# Nanobody variants against human Protein C10

Target, human Protein C10: ASASTQPAALSAEQAKVVLAEVIQAFSAPENAVRMDEARDNACNDMGKMLQFVLPVATQIQQEVIKAYGFSCDGEGVLKFARLVKSYEAQDPEIASLSGKLKALFLPPMTLPPHGPAAGGSVAAS

Starting nanobody, numbered sequentially rather than by an antibody scheme: QLQLVESGGGLVQAGGSMRLSCAASRNADDYFWGWHRQAPGKQRELVAKIADDRAEYADSVKGRFTISRDNTKNTVYLQMNSLKVEDTAVYYCAAMDFLLYELYWGQGTQVTVSS

Predicted complex (target, then binder):
């Protein structure tokens, strides 16, 4: 179902490209630092996740999707999310990418380090 | 508005088991779910979370607690085994809506573990 069919000018193939680009943007050095700091502040609390992580993750998304015609605000991110959702049932790759994106919002629990680079324990408070 | 109702709490002996339930008032398939707990005088802490079918746990409960969800009943569960006195707390169910940036909490259910 659409709020009048699907909105955007993006095909499923284009949506995959945009999704992948959004996910990749979280790996850019400055964004990775911002996300790490936000996740540290949100450690083990979903209320703090809403407060500290979601605004940063949303800004990262906005910076990418604005190049594809989405407004640089909450409406733009919402329209993008609806577009992605409209394709999820019919495209397993879009569903997979969407899941990866959602997972980027949640900080890890206190997991065992998996390598020397696990920066670790400082984040725990 | 999403309403969450916890149930299943109560008094249990150390080493025992208990299952908490969190029923949502409507379909919440797109939500991230979590169980938090807050002991008297302590900060609230997330002990388990689940998104889709991926569950994660705090180290303090890993191997003893299991979070699960029943997609058909809009209900999330926390199975707590090998309970310790340190697990005594009010347990809160939470659900987060990514698209609307909203977080909903239940009213909490008391779990008391006696030695």
């Amino acid at each position: 179902a659409s709020a009048s069919t699907q909105p955007a000018a993006l095909s499923a193939e284009q949506a995959k490209v945009v999704l992948a680009e959004v996910i990749q943007a979280f790996s850019a050095p400055e964004n990775a630092v911002r996300m790490d700091e936000a996740r540290d502040n949100a450690c083990n609390d979903m209320g703090k996740m809403l407060q500290f992580v979601l605004p940063v993750a949303t800004q990262i998304q906005q910076e990418v999707i604005k190049a594809y015609g989405f407004s640089c605000d909450g409406e733009g991110v919402l329209k993008f999310a609806r577009l992605v959702k409209s394709y999820e049932a019919q495209d397993p790759e879009i569903a997979s990418l969407s899941g990866k994106l959602k997972a980027l919002f949640l900080p890890p629990m206190t997991l065992p380090p998996h390598g020397p680079a696990a920066g670790g324990s400082v984040a725990a408070s | 508005q999403l309403q969450l109702v916890e149930s299943g709490g109560g008094l249990v002996q150390a080493g025992g088991s208990m299952r908490l339930s969190c029923a949502a008032s409507r379909n919440a398939d797109d939500y991230f779910w979590g169980w938090h707990r807050q002991a008297p005088g302590k900060q609230r802490e997330l002990v388990a979370k689940i998104a889709d079918d991926r569950a994660e746990y705090a180290d303090s409960v890993k191997g003893r607690f299991t979070i699960s969800r029943d997609n058909t009943k809009n209900t999330v569960y926390l199975q707590m085994n090998s309970l310790k006195v340190e697990d005594t707390a009010v347990y809160y169910c939470a659900a987060m809506d990514f698209l609307l940036y909203e977080l909903y909490w239940g009213q909490g259910t008391q779990v008391t573990v006696s030695s």

All structures and outcomes were computational predictions, and nothing was measured in the laboratory.

## 1. Y101V

The binder's Tyr101, in CDR3, lay against target Leu54 and Thr58 and hydrogen-bonded to the latter. Carrying Y101V, the modelled complex appeared about as stable as that of the reference, the starting nanobody. Valine touched target Leu78 instead, and binder Asp52 gained a salt bridge to target Lys102, which may have offset the lost contacts.

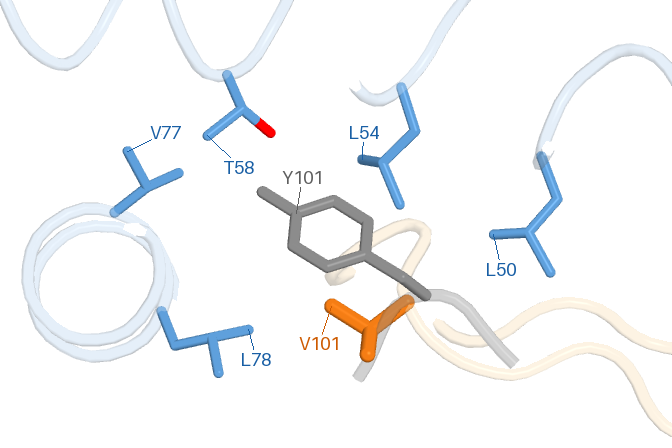
Y101V, with the old side chain gray, the new one orange, and target residues including Leu54, Thr58 and Leu78 blue. Each close-up shows one of several predicted models, with close polar atoms joined by dashes; the text goes by what most predictions agree on, which may be fewer bonds.

## 2. A51L

Ala51 in CDR2 only grazed target Leu106. For A51L, the predicted verdict was neutral. Leucine packed against Leu106, but the pose shifted and binder Asp30 lost its salt bridge to target Lys85, which paired with binder Asp52 instead. Gains and losses plausibly cancelled, and the reference was unchanged.

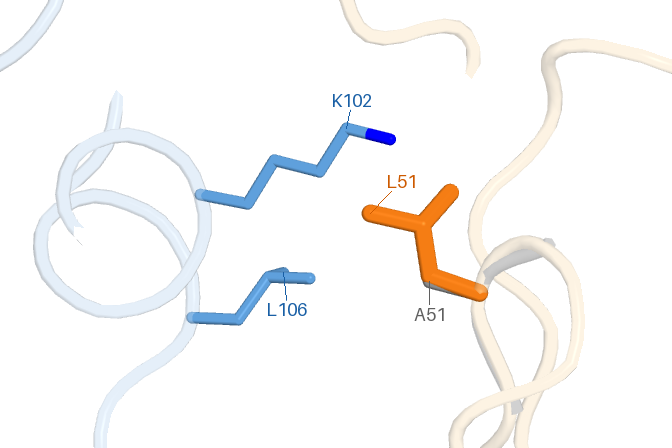
A51L beside target Lys102 and Leu106, with the old binder superimposed on the new pose.

## 3. M96L

Met96 in CDR3 rested on target Met46 and Leu50, both in a helix. Introducing M96L left the predicted affinity essentially unchanged, and the edit was not kept. Leucine contacted target Met49 instead, suggesting that a similarly sized nonpolar side chain could serve this hydrophobic patch equally well.

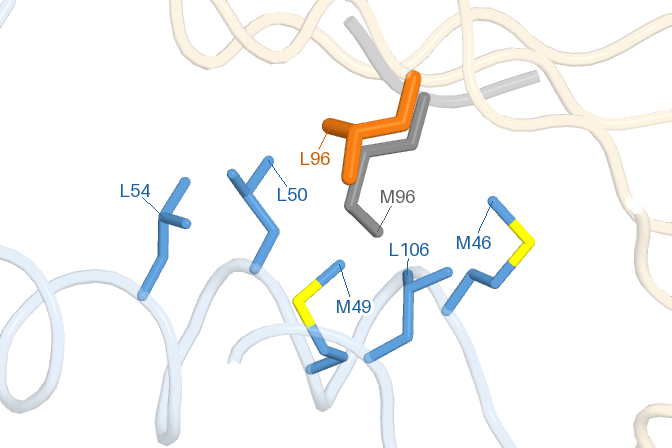
M96L among target Met46, Met49, Leu50 and Leu54.

## 4. L103A

Leu103 in CDR3 also leaned on target Met46. Relative to the reference, L103A was predicted to disfavor complex formation. No reliable pose emerged, so new contacts could not be assigned. Trimming leucine to a methyl group probably removed useful nonpolar cover from that methionine.

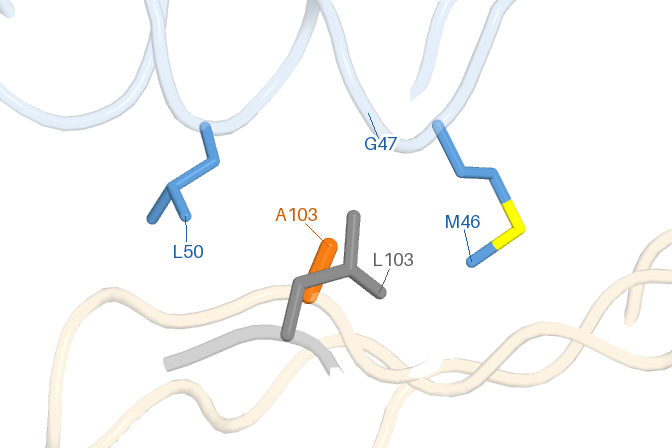
L103A with target Met46, Gly47 and Leu50.

## 5. M96W and L103F

This variant enlarged binder Met96 and Leu103, which between them contacted target Met46 and Leu50. Carrying M96W and L103F, the modelled complex appeared far less stable than the reference. The binder could not be placed with confidence. Two bulky rings may have crowded the same patch, although neither edit was tested alone.

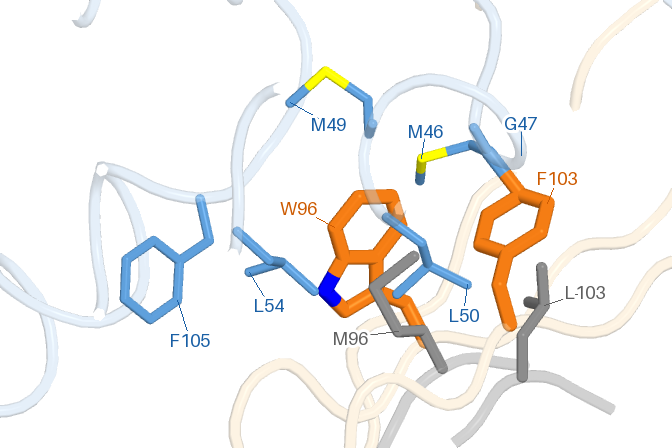
M96W and L103F with target Met46, Met49, Leu50 and Leu54.

## 6. E56D and L100D

Glu56 in CDR2 touched target Met109 and hydrogen-bonded to its backbone, while Leu100 in CDR3 had no consistent partner. For E56D with L100D, the computed verdict was a loss. Asp56 kept both interactions, and Asp100 formed a salt bridge with target Lys85. However, the pose shifted, binder Asp30 lost its own bridge to that lysine, and framework Leu46 left target Met109. The new ion pair thus seemed merely to replace an existing one, and the two edits' effects could not be separated.

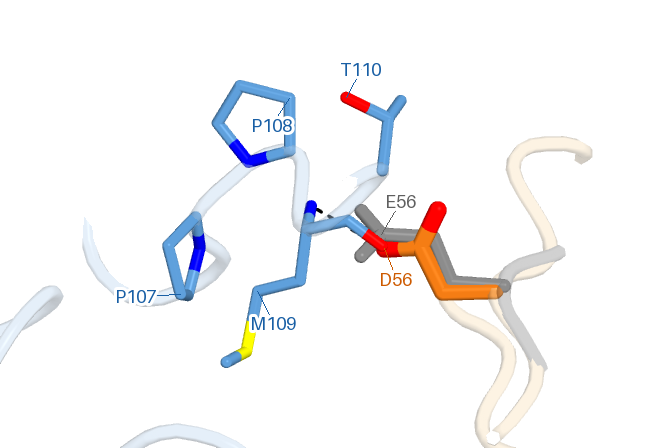
E56D beside target Pro107, Pro108, Met109 and Thr110, with the old binder superimposed on the new pose.

## 7. M96F and L100D

The edits replaced binder Met96, which lay on target Met46 and Leu50, and the largely unengaged binder Leu100. Introducing M96F and L100D increased the predicted affinity, and this variant became the reference. Phe96 spanned target Met49, Leu50 and Leu54, whereas Asp100 only brushed target Leu78. Binder Leu99 gained packing against target Arg82 and Lys85, and binder Tyr101 switched its hydrogen bond from target Thr58 to Gln61. A flat, nonpolar ring plausibly suited the helical patch, but no variant isolated either edit's contribution.

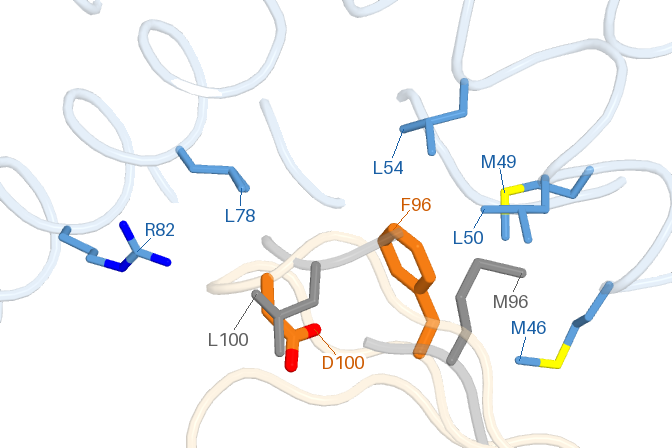
M96F and L100D with target Met49, Leu50, Leu54, Leu78 and Arg82.

## 8. D100N

Binder Asp100 made only glancing contact with target Leu78. Relative to the reference, D100N seemed to leave modelled complex formation unaffected, and aspartate was retained. Asparagine hydrogen-bonded to target Arg82, while binder Leu99 lost its packing on that arginine. The negative charge at position 100 therefore appeared dispensable.

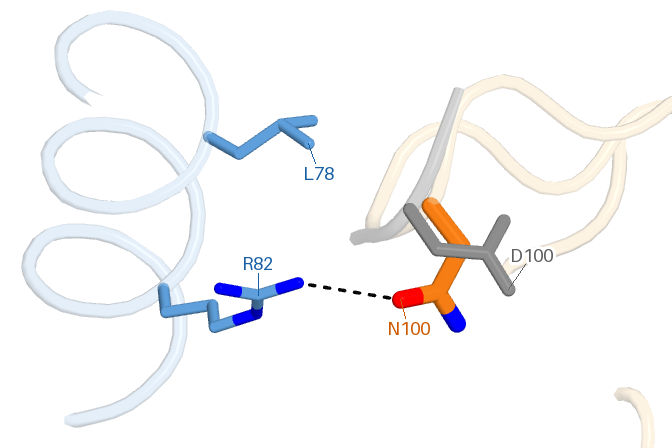
D100N near target Leu78 and Arg82.

## 9. Y101R

Binder Tyr101 now sat among target Leu54, Val77, Leu78 and Phe105 and hydrogen-bonded to Gln61. Carrying Y101R, the predicted complex appeared less stable than the reference. Arginine hydrogen-bonded to both target Thr58 and Gln61 but lost Val77, and binder Leu103 parted from target Leu50. The cost of placing a charge in a mostly nonpolar pocket probably outweighed the extra hydrogen bond.

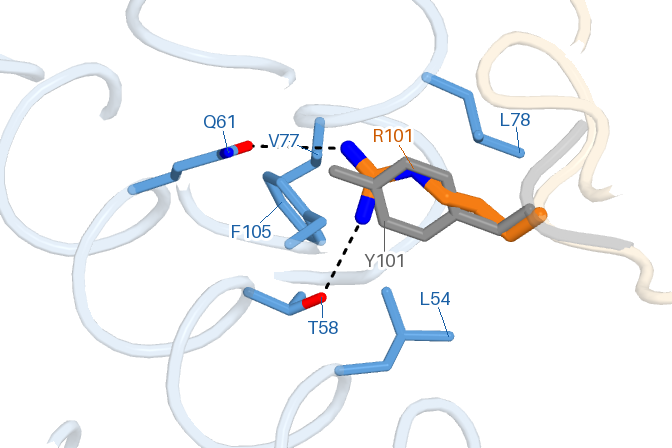
Y101R among target Leu54, Thr58, Gln61, Val77, Leu78 and Phe105.

## 10. G34I and E56L

Gly34 in CDR1 just reached target Met46, and binder Glu56 rested on target Met109. For G34I with E56L, the predicted verdict was a large loss. No dependable pose was obtained. Isoleucine may have intruded on the space occupied by target Met46, but removing the polar group at position 56 could also have contributed.

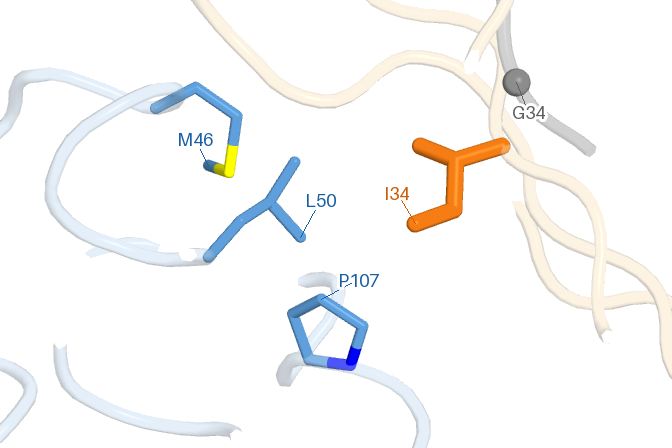
G34I with target Met46, Leu50 and Pro107.

## 11. F32L

Phe32 in CDR1 contacted target Met46, Leu106 and Pro107. Introducing F32L raised the computed affinity, and the edit joined the reference. Leucine kept the first two contacts and exchanged Pro107 for target Met49. The smaller, branched side chain may have fitted between the methionines better than a rigid ring.

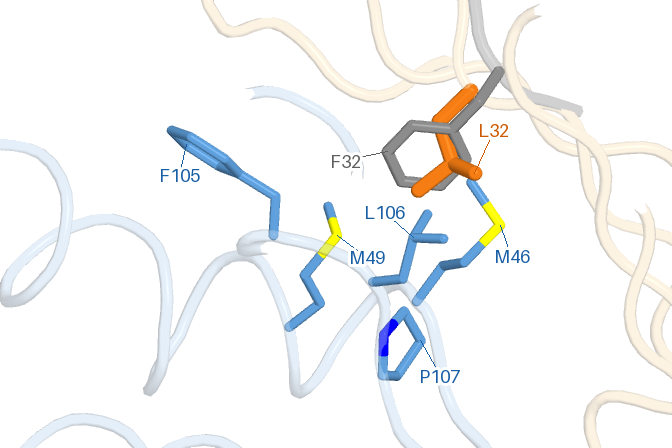
F32L among target Met46, Met49, Leu106 and Pro107.

## 12. L99E

Leu99 in CDR3 lay along target Ala81, Arg82 and Lys85, with a backbone hydrogen bond to Arg82. Relative to the reference, L99E was predicted to disfavor complex formation. Glutamate kept the hydrogen bond and the Lys85 contact but lost the other packing and formed no salt bridge. Binder Asp30 also lost its bridge to target Lys85. Despite the nearby positive charges, this site seemed to prefer nonpolar contact with the alanine and the long stems of the basic side chains.

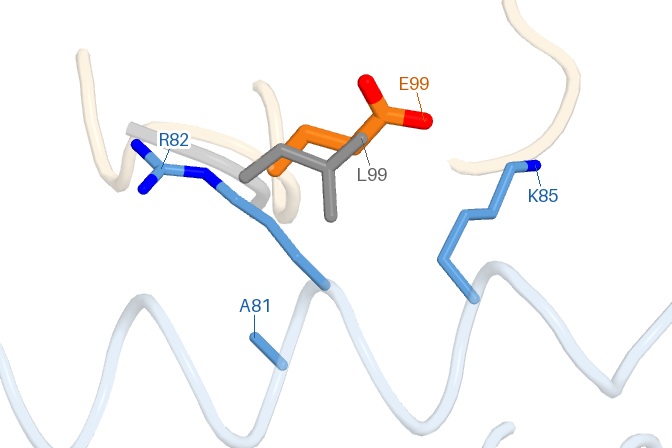
L99E beside target Ala81, Arg82 and Lys85.

## 13. Y101I

Binder Tyr101 still contacted target Leu54, Val77, Leu78 and Phe105 and hydrogen-bonded to Gln61. Carrying Y101I, the modelled complex appeared far less stable than the reference. Isoleucine reached neither Phe105 nor Gln61, binder Phe96 lost target Leu50, and binder Leu99 lost its hydrogen bond to target Arg82. Because valine had been tolerated in the starting nanobody, tyrosine's length and hydroxyl probably became important only once it had settled into this pocket.

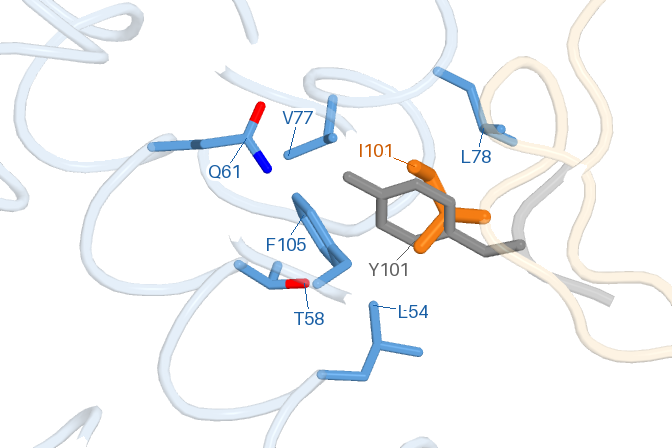
Y101I among target Leu54, Gln61, Val77, Leu78 and Phe105.

## 14. A51L

Binder Ala51, still scarcely in contact with target Leu106, was changed again, now alongside F32L, M96F and L100D. For A51L, the predicted verdict was a gain, and the variant became the reference. Leucine packed against target Lys102 and Leu106, this time without a shift in pose or losses elsewhere. The intervening edits may have let the interface accept the added bulk without rearranging.

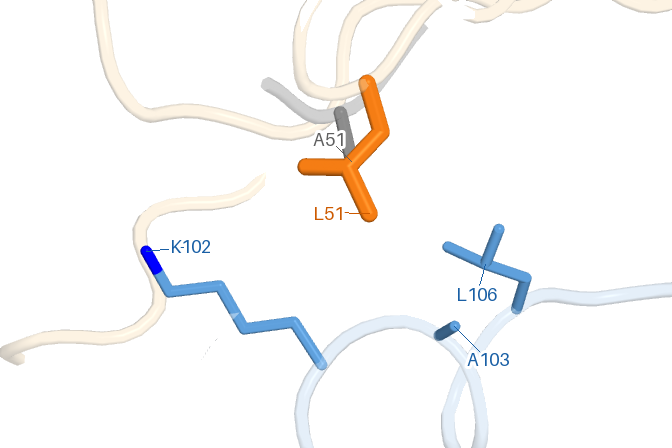
A51L beside target Lys102, Ala103 and Leu106.

## The best design and what the predictions favored

The best design carried F32L, A51L, M96F and L100D. It ranked far above the starting nanobody, with a confidently predicted interface.

Final sequence: QLQLVESGGGLVQAGGSMRLSCAASRNADDYLWGWHRQAPGKQRELVAKILDDRAEYADSVKGRFTISRDNTKNTVYLQMNSLKVEDTAVYYCAAFDFLDYELYWGQGTQVTVSS

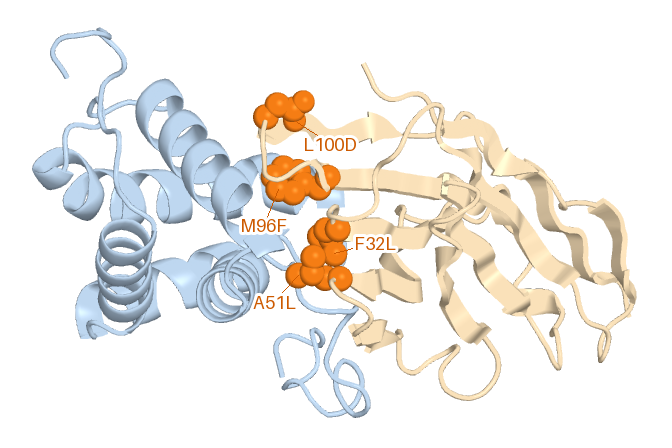
The final complex, with the target pale blue, the binder pale orange, and the side chains changed by F32L, A51L, M96F and L100D as orange spheres.

The predictions favored closely fitted nonpolar cover for target Met46, Met49, Leu50, Leu54, Phe105 and Leu106. The binder supplied it through leucines at 32, 51 and 103 and aromatic rings at 96, 98 and 101, with Tyr101 also hydrogen-bonding to target Gln61. Leucine was preferred to glutamate at 99, while position 100 accepted aspartate or asparagine.

Polar contacts, none tested by direct edits, bordered this core. Binder Asp30 and Arg44 formed salt bridges with target Lys85 and Asp45, respectively, and binder His36, Leu46 and Lys49 hydrogen-bonded to the target backbone.

The predictions disfavored shortening binder Leu103, replacing the seated Tyr101 with arginine or isoleucine, and the pairs M96W with L103F, G34I with E56L, and E56D with L100D. An added salt bridge or hydrogen bond did not by itself signal a gain, and an edit that was neutral in one background could help in another.